Mutating a nanobody against a Rufibacter DUF7674 protein

The target was a DUF7674 domain-containing protein from Rufibacter: MINWEYYKKPNSIDKDKAIELITSSIPDLKKRWDIYKSKEYADYSTERNDYIDIGEVARYIVEKAKAKKTNGFTSFFDSVETVLANGDVDTINLLVVGLLEDIQNISSGEKDIDYHKDFDIWLRPKTKEAWEQIIQFWEGEH

The starting nanobody, numbered sequentially along its chain, was: DVQLQESGGGLVQAGGSLRLSCAASGSLSSFLYVGWWRQAPGKEREFVARINIAGYIKLADSVKGRFTISIDSAENTLALQMNRLKPEDTAVYYCFAMDSKIYWGQGTQVTVSS

Predicted structure:
Amino acid sequence: MINWEYYKKPNSIDKDKAIELITSSIPDLKKRWDIYKSKEYADYSTERNDYIDIGEVARYIVEKAKAKKTNGFTSFFDSVETVLANGDVDTINLLVVGLLEDIQNISSGEKDIDYHKDFDIWLRPKTKEAWEQIIQFWEGEH
Amino acid sequence: DVQLQESGGGLVQAGGSLRLSCAASGSLSSFLYVGWWRQAPGKEREFVARINIAGYIKLADSVKGRFTISIDSAENTLALQMNRLKPEDTAVYYCFAMDSKIYWGQGTQVTVSS
């Protein structure tokens, strides 16, 4: 007899787990992230701000795209897709507004990157939907 | 519900400047986006500028180099500095804030005379 009171809600990925999954998707990114966190939070009084911190990940991705060093991007964007598929609301917001939009914003300042197409081969379905919704919201007709 | 109130609109000659302000009943820094849209007579509402929660700024191409957007956290106000105004900037300017919902101000008229 199935007691559906024992049915567990799906384990939603929270922001801490999402950041761990994403930063661990590329070893070089993990190293950069650990250095960033150690410097940024060396002073115990600094308040945590995930939206500012995730910008370091976005800068990494754009730097690697600019340098055409994209061998880690499949792993990275697969992790983003996993989080978008399984994250709680706050975590999905962090990835969309914090990470994806930051990649687009930083890319817009680079003459050799067109974020409308240059990331397409790595964008899995939920990530591509979110990516295009950001573009449509700010750049589309209303 | 969050309430937004614009101020600073008015009549200005071409080439002039105006500064719009938007006061909010809730903390502006807690929204995913805060910014400005505008609507000229007979036209669709048009994106002008926004700041996202991480502090990244996006401006419409038509206002880049002329408009500046900022938040004054101490006064909890959003500002739009509009320089080198053109008649084409004539519109009702709306402050917006967005989290799970979009909140709009009532709008402030900006009229740029030639």

All structures and binding effects here were computed, not measured, and may be mistaken.

The first mutant, Asn52Lys in CDR2, was predicted to form a far better interface than the starting design. The asparagine had only hydrogen-bonded to target Asp102. Lysine formed salt bridges with the target's Glu101 and Asp102, hydrogen-bonded to its backbone at Val97 and Gly98, and lay against Val97 and Glu101. A long, positive side chain probably suited these two neighbouring acids. This became the current lead.

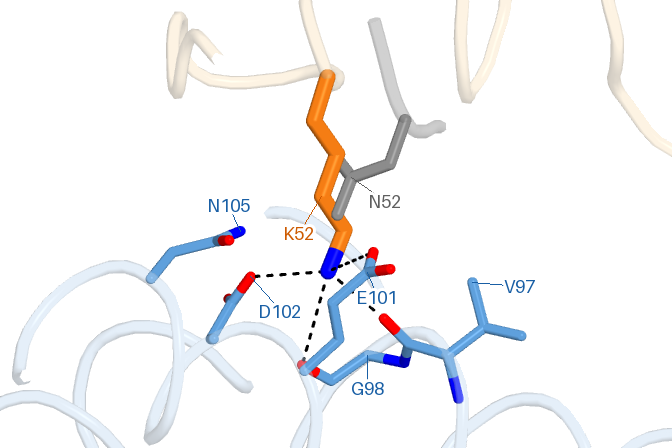
Asn52Lys, with the old side chain gray, the new one orange, and target Val97, Gly98, Glu101, Asp102 and Asn105 blue. Throughout, dashed lines are the polar contacts of just the one model drawn; a bond that most other predictions lack is treated as absent in the text.

Arg50Ser, also in CDR2, made predicted binding much weaker and was dropped. The arginine had linked three target residues, pairing with Glu101, hydrogen-bonding to Asn105 and resting on Trp138. The mutant could not be placed reliably on the target, but serine was presumably too short to do those jobs.

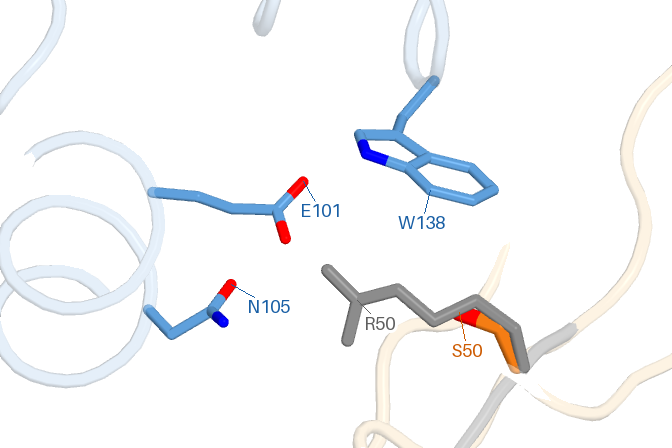
Arg50Ser laid onto the earlier design's pose, with target Glu101, Asn105 and Trp138.

The CDR3 mutant Ser100Asn was expected to bind about as well as the current lead. Neither side chain made steady contact with the target, so there was little to gain or lose. Serine stayed.

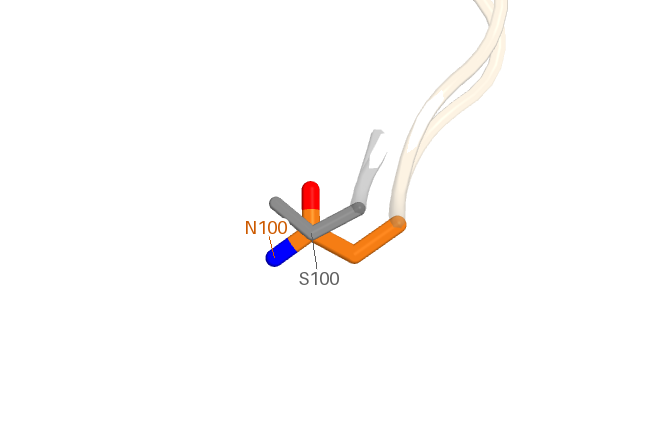
Ser100Asn, with no target residue close enough to draw.

For Tyr33Phe in CDR1, the prediction was sharply reduced binding. The ring still sat against target Val97, Glu101 and Trp138, but without the hydroxyl it lost the hydrogen bond to Glu101. Covering a carboxylate while removing its partner was the likely cost, and the mutation was rejected.

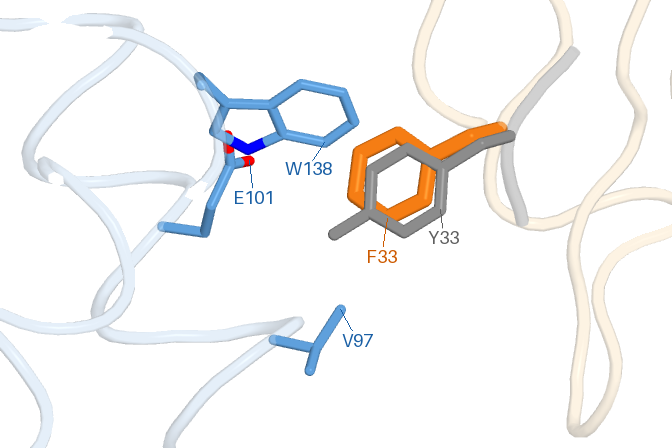
Tyr33Phe beside target Val97, Glu101 and Trp138.

Tyr33Leu was a predicted setback and was not kept. Leucine touched only target Trp138, giving up Val97 and the bond to Glu101, while binder Lys52 and Lys58 each lost hydrogen bonding. The contacts did not explain why it cost less than phenylalanine.

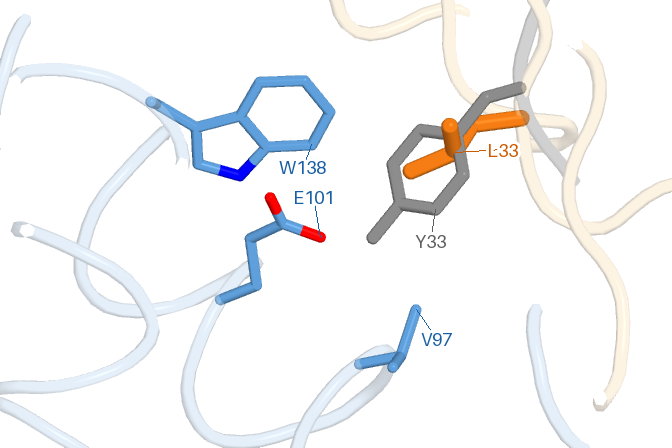
Tyr33Leu beside target Val97, Glu101 and Trp138.

Built into the current lead, the CDR2 pair Lys52Val/Tyr56Ala greatly loosened modelled binding and left no dependable pose. Valine could not replace the salt bridges to target Glu101 and Asp102. Alanine removed a side chain that had hydrogen-bonded to target Arg59 and covered Asp102, Asn105 and Ile106. Either loss could have been responsible, and both mutations were discarded.

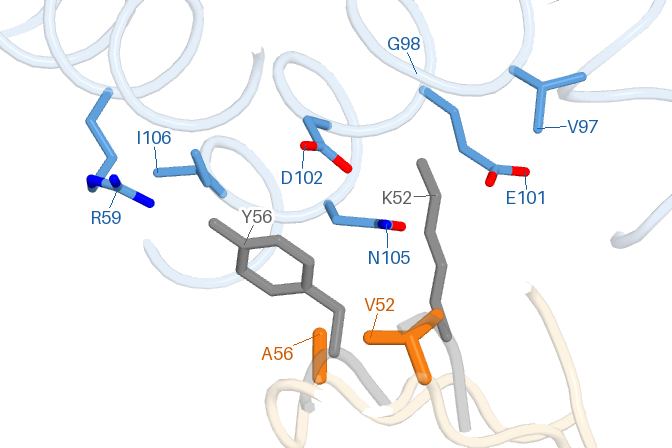
Lys52Val/Tyr56Ala laid onto the earlier design's pose, with target residues including Arg59, Glu101, Asp102 and Ile106.

With Tyr33Arg, the computed interface was better than the current lead's. Arginine kept the packing against target Val97 and Trp138 and turned the hydrogen bond with Glu101 into a salt bridge. Binder Arg50 gave up its own bridge to that glutamate, and binder Lys52 its bond to target Gly98, but the trade was apparently worthwhile. Arg33 joined Lys52 in the lead.

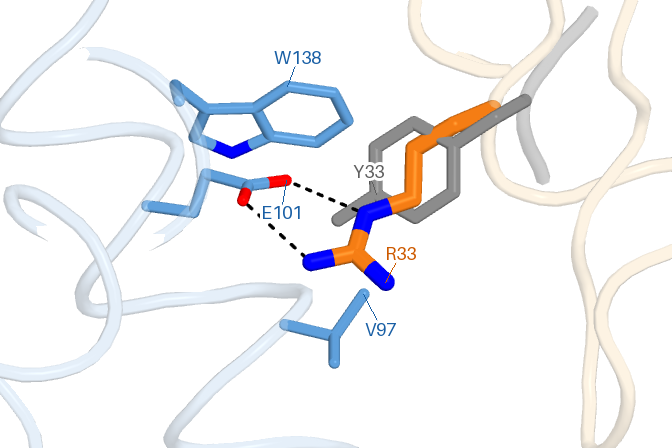
Tyr33Arg beside target Val97, Glu101 and Trp138.

Tyr56Leu/Ile57Leu in CDR2 made predicted binding stronger. Binder Leu56 still covered target Asp102, Asn105 and Ile106, though it lost the tyrosine's bond to target Arg59, and binder position 57 kept its backbone hydrogen bond to Asn105. The contacts showed no obvious source for the gain, and neither mutation was tested alone. Both were carried forward.

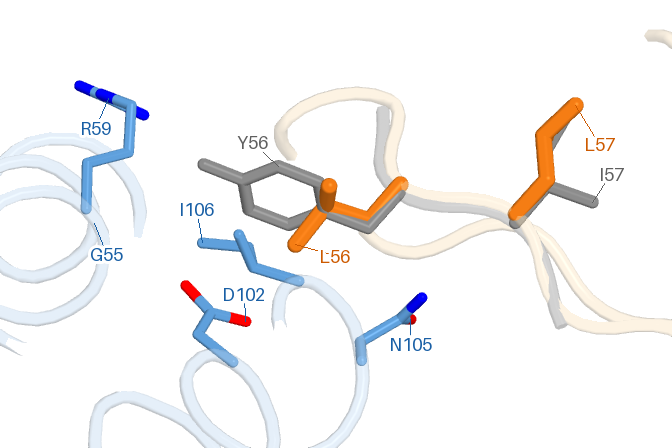
Tyr56Leu/Ile57Leu with target Gly55, Arg59, Asp102, Asn105 and Ile106.

The Leu57Tyr/Lys58Asn mutant, further along CDR2, was expected to bind much more weakly than the current lead. The lysine had formed a salt bridge with target Glu139, hydrogen-bonded to Tyr115 and lain against Trp138 and Glu139. The shorter, neutral asparagine only bonded to target Ser108. Meanwhile binder Tyr57 lost the backbone bond and merely grazed target Asn105. The blame could not be divided, and neither mutation was kept.

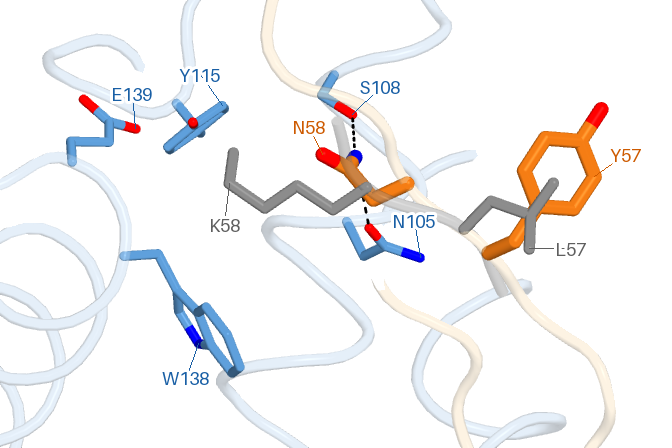
Leu57Tyr/Lys58Asn with target Asn105, Ser108, Tyr115, Trp138 and Glu139.

For Leu56Pro, the prediction was a large drop in binding. Proline kept contact with target Asn105 but not Asp102 or Ile106, and binder Lys58 came away from target Trp138. Its short ring covered less surface and may also have distorted the loop backbone. Leucine stayed.

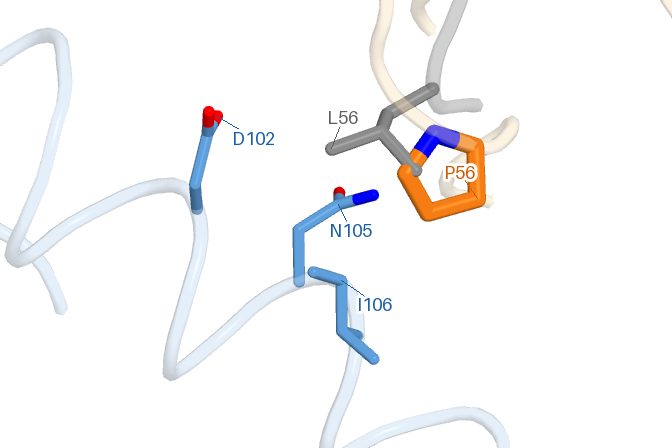
Leu56Pro beside target Asp102, Asn105 and Ile106.

Lys52Arg was computed to be a step backward. Arginine retained the salt bridges to target Glu101 and Asp102 and even added a bond to the Gly98 backbone, although binder Leu56 lost contact with Asp102. The bulkier tip may have fitted less comfortably, but the contacts gave no clear explanation. The lead kept lysine.

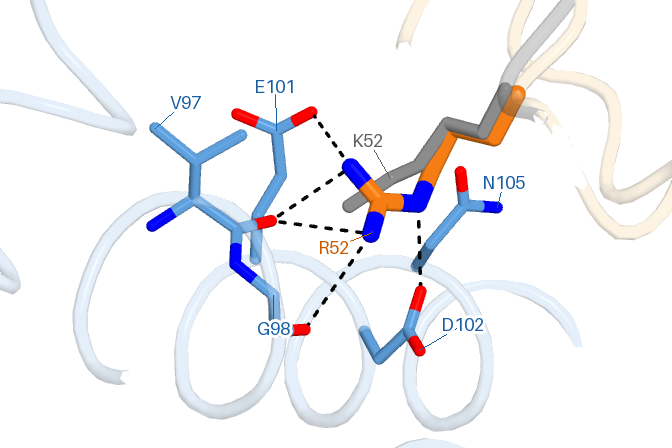
Lys52Arg with target Val97, Gly98, Glu101, Asp102 and Asn105.

Introduced together, Leu56Thr/Phe96Tyr, in CDR2 and CDR3, greatly loosened predicted binding, and no convincing complex emerged. The leucine had covered target Asp102, Asn105 and Ile106, and the phenylalanine had rested against target Trp138. Both mutations put a hydroxyl where a nonpolar side chain had packed, so either was suspect. The pair was dropped.

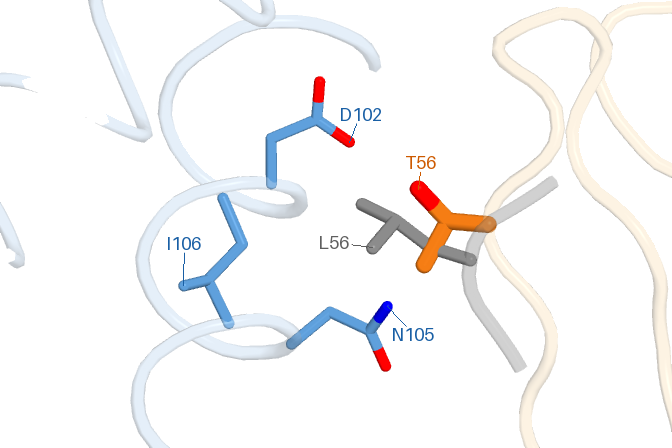
Leu56Thr beside target Asp102, Asn105 and Ile106.

Phe96Tyr alone made modelled binding much weaker, again without a reliable pose, and was rejected. The added hydroxyl probably found neither room nor a partner near target Trp138. This was enough to account for the preceding double mutant, leaving the effect of Leu56Thr unknown.

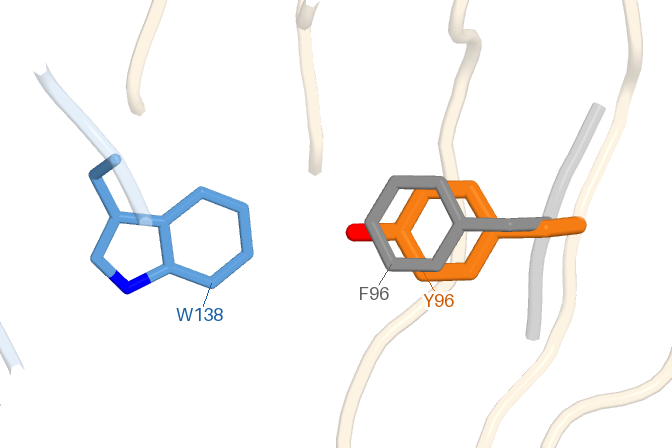
Phe96Tyr beside target Trp138.

Arg33Ile/Lys58Arg was expected to bind far more weakly than the current lead. Isoleucine still touched target Val97 and Trp138 but could not pair with Glu101. Binder Arg58 kept most of the lysine's contacts and, along with binder Arg50, picked up that glutamate. However, binder Leu56 came off target Asp102 and Ile106, and binder Leu57 lost its backbone bond to target Asn105. The new salt bridges apparently did not compensate, though neither mutation could be singled out. Both were discarded.

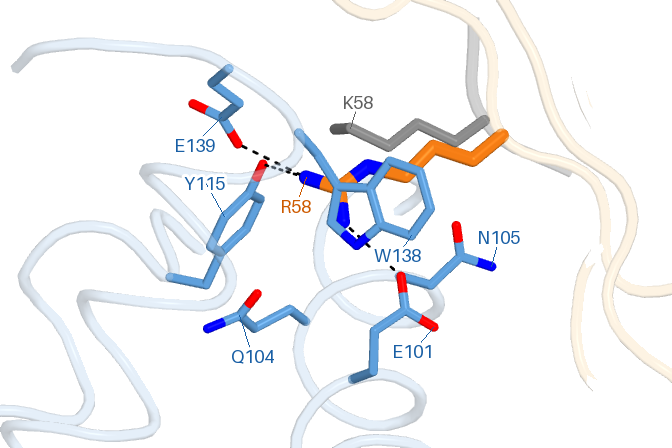
Lys58Arg with target Glu101, Gln104, Asn105, Tyr115, Trp138 and Glu139.

For Leu32Thr in CDR1, the prediction was essentially unchanged binding. Threonine touched target Tyr51 and Val97 as leucine had, and new contacts from binder Ile53 to target Tyr51 and Ile52 brought no net benefit. The position seemed to tolerate a smaller, more polar residue, but the lead kept leucine.

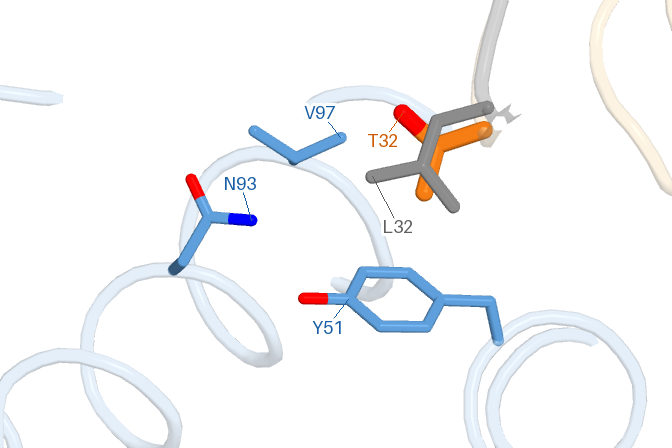
Leu32Thr beside target Tyr51, Asn93 and Val97.

Arg50Asn was predicted to be a major setback, gave no trustworthy pose and was dropped. In the current lead, this arginine no longer paired with target Glu101, but it still bonded to Asn105 and lay against Trp138. That suggested its reach and packing mattered even without the salt bridge, and that asparagine, like serine, was too short.

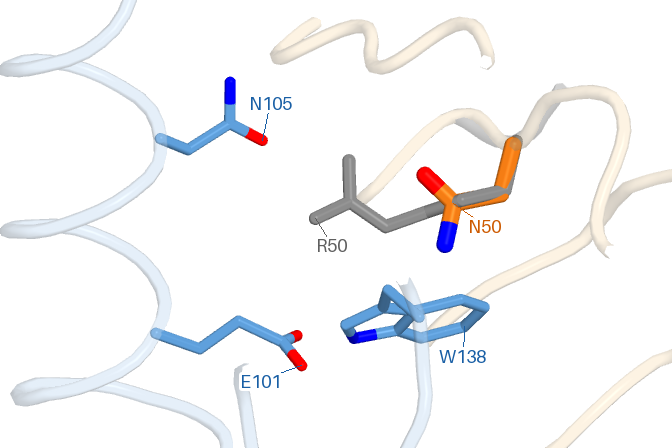
Arg50Asn laid onto the earlier design's pose, with target Glu101, Asn105 and Trp138.

The best design overall carried Tyr33Arg/Asn52Lys/Tyr56Leu/Ile57Leu. It had a confidently modelled interface and was predicted to bind far better than the starting nanobody. Its sequence was: DVQLQESGGGLVQAGGSLRLSCAASGSLSSFLRVGWWRQAPGKEREFVARIKIAGLLKLADSVKGRFTISIDSAENTLALQMNRLKPEDTAVYYCFAMDSKIYWGQGTQVTVSS

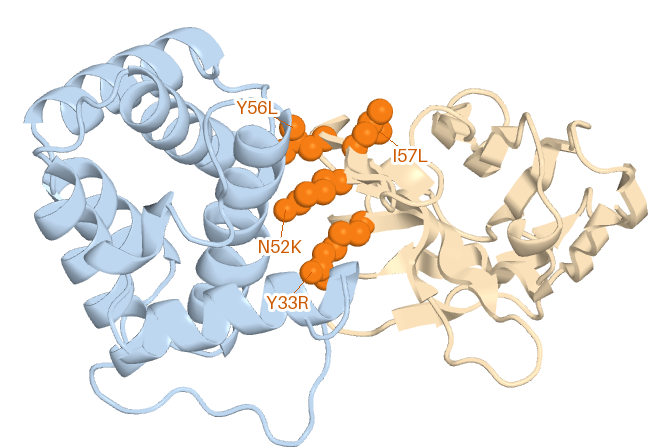
The final complex, with the target pale blue, the binder pale orange and the mutated side chains as orange spheres.

The predictions favored a binder that met the target's helical Glu101 and Asp102 with well-placed positive charges: lysine rather than arginine at binder position 52, and arginine at 33, where tyrosine was second best. They also favored a long arginine at 50 spanning target Asn105 and Trp138, and phenylalanine at 96 against that tryptophan. The evidence for binder positions 56 to 58 came mostly from double mutants, but it pointed to leucine at 56 over target Ile106, a backbone bond from 57 to target Asn105, and lysine at 58 reaching target Glu139. On the binder, the things to avoid were purely nonpolar residues at 33, short side chains at 50, proline at 56 and an added hydroxyl at 96.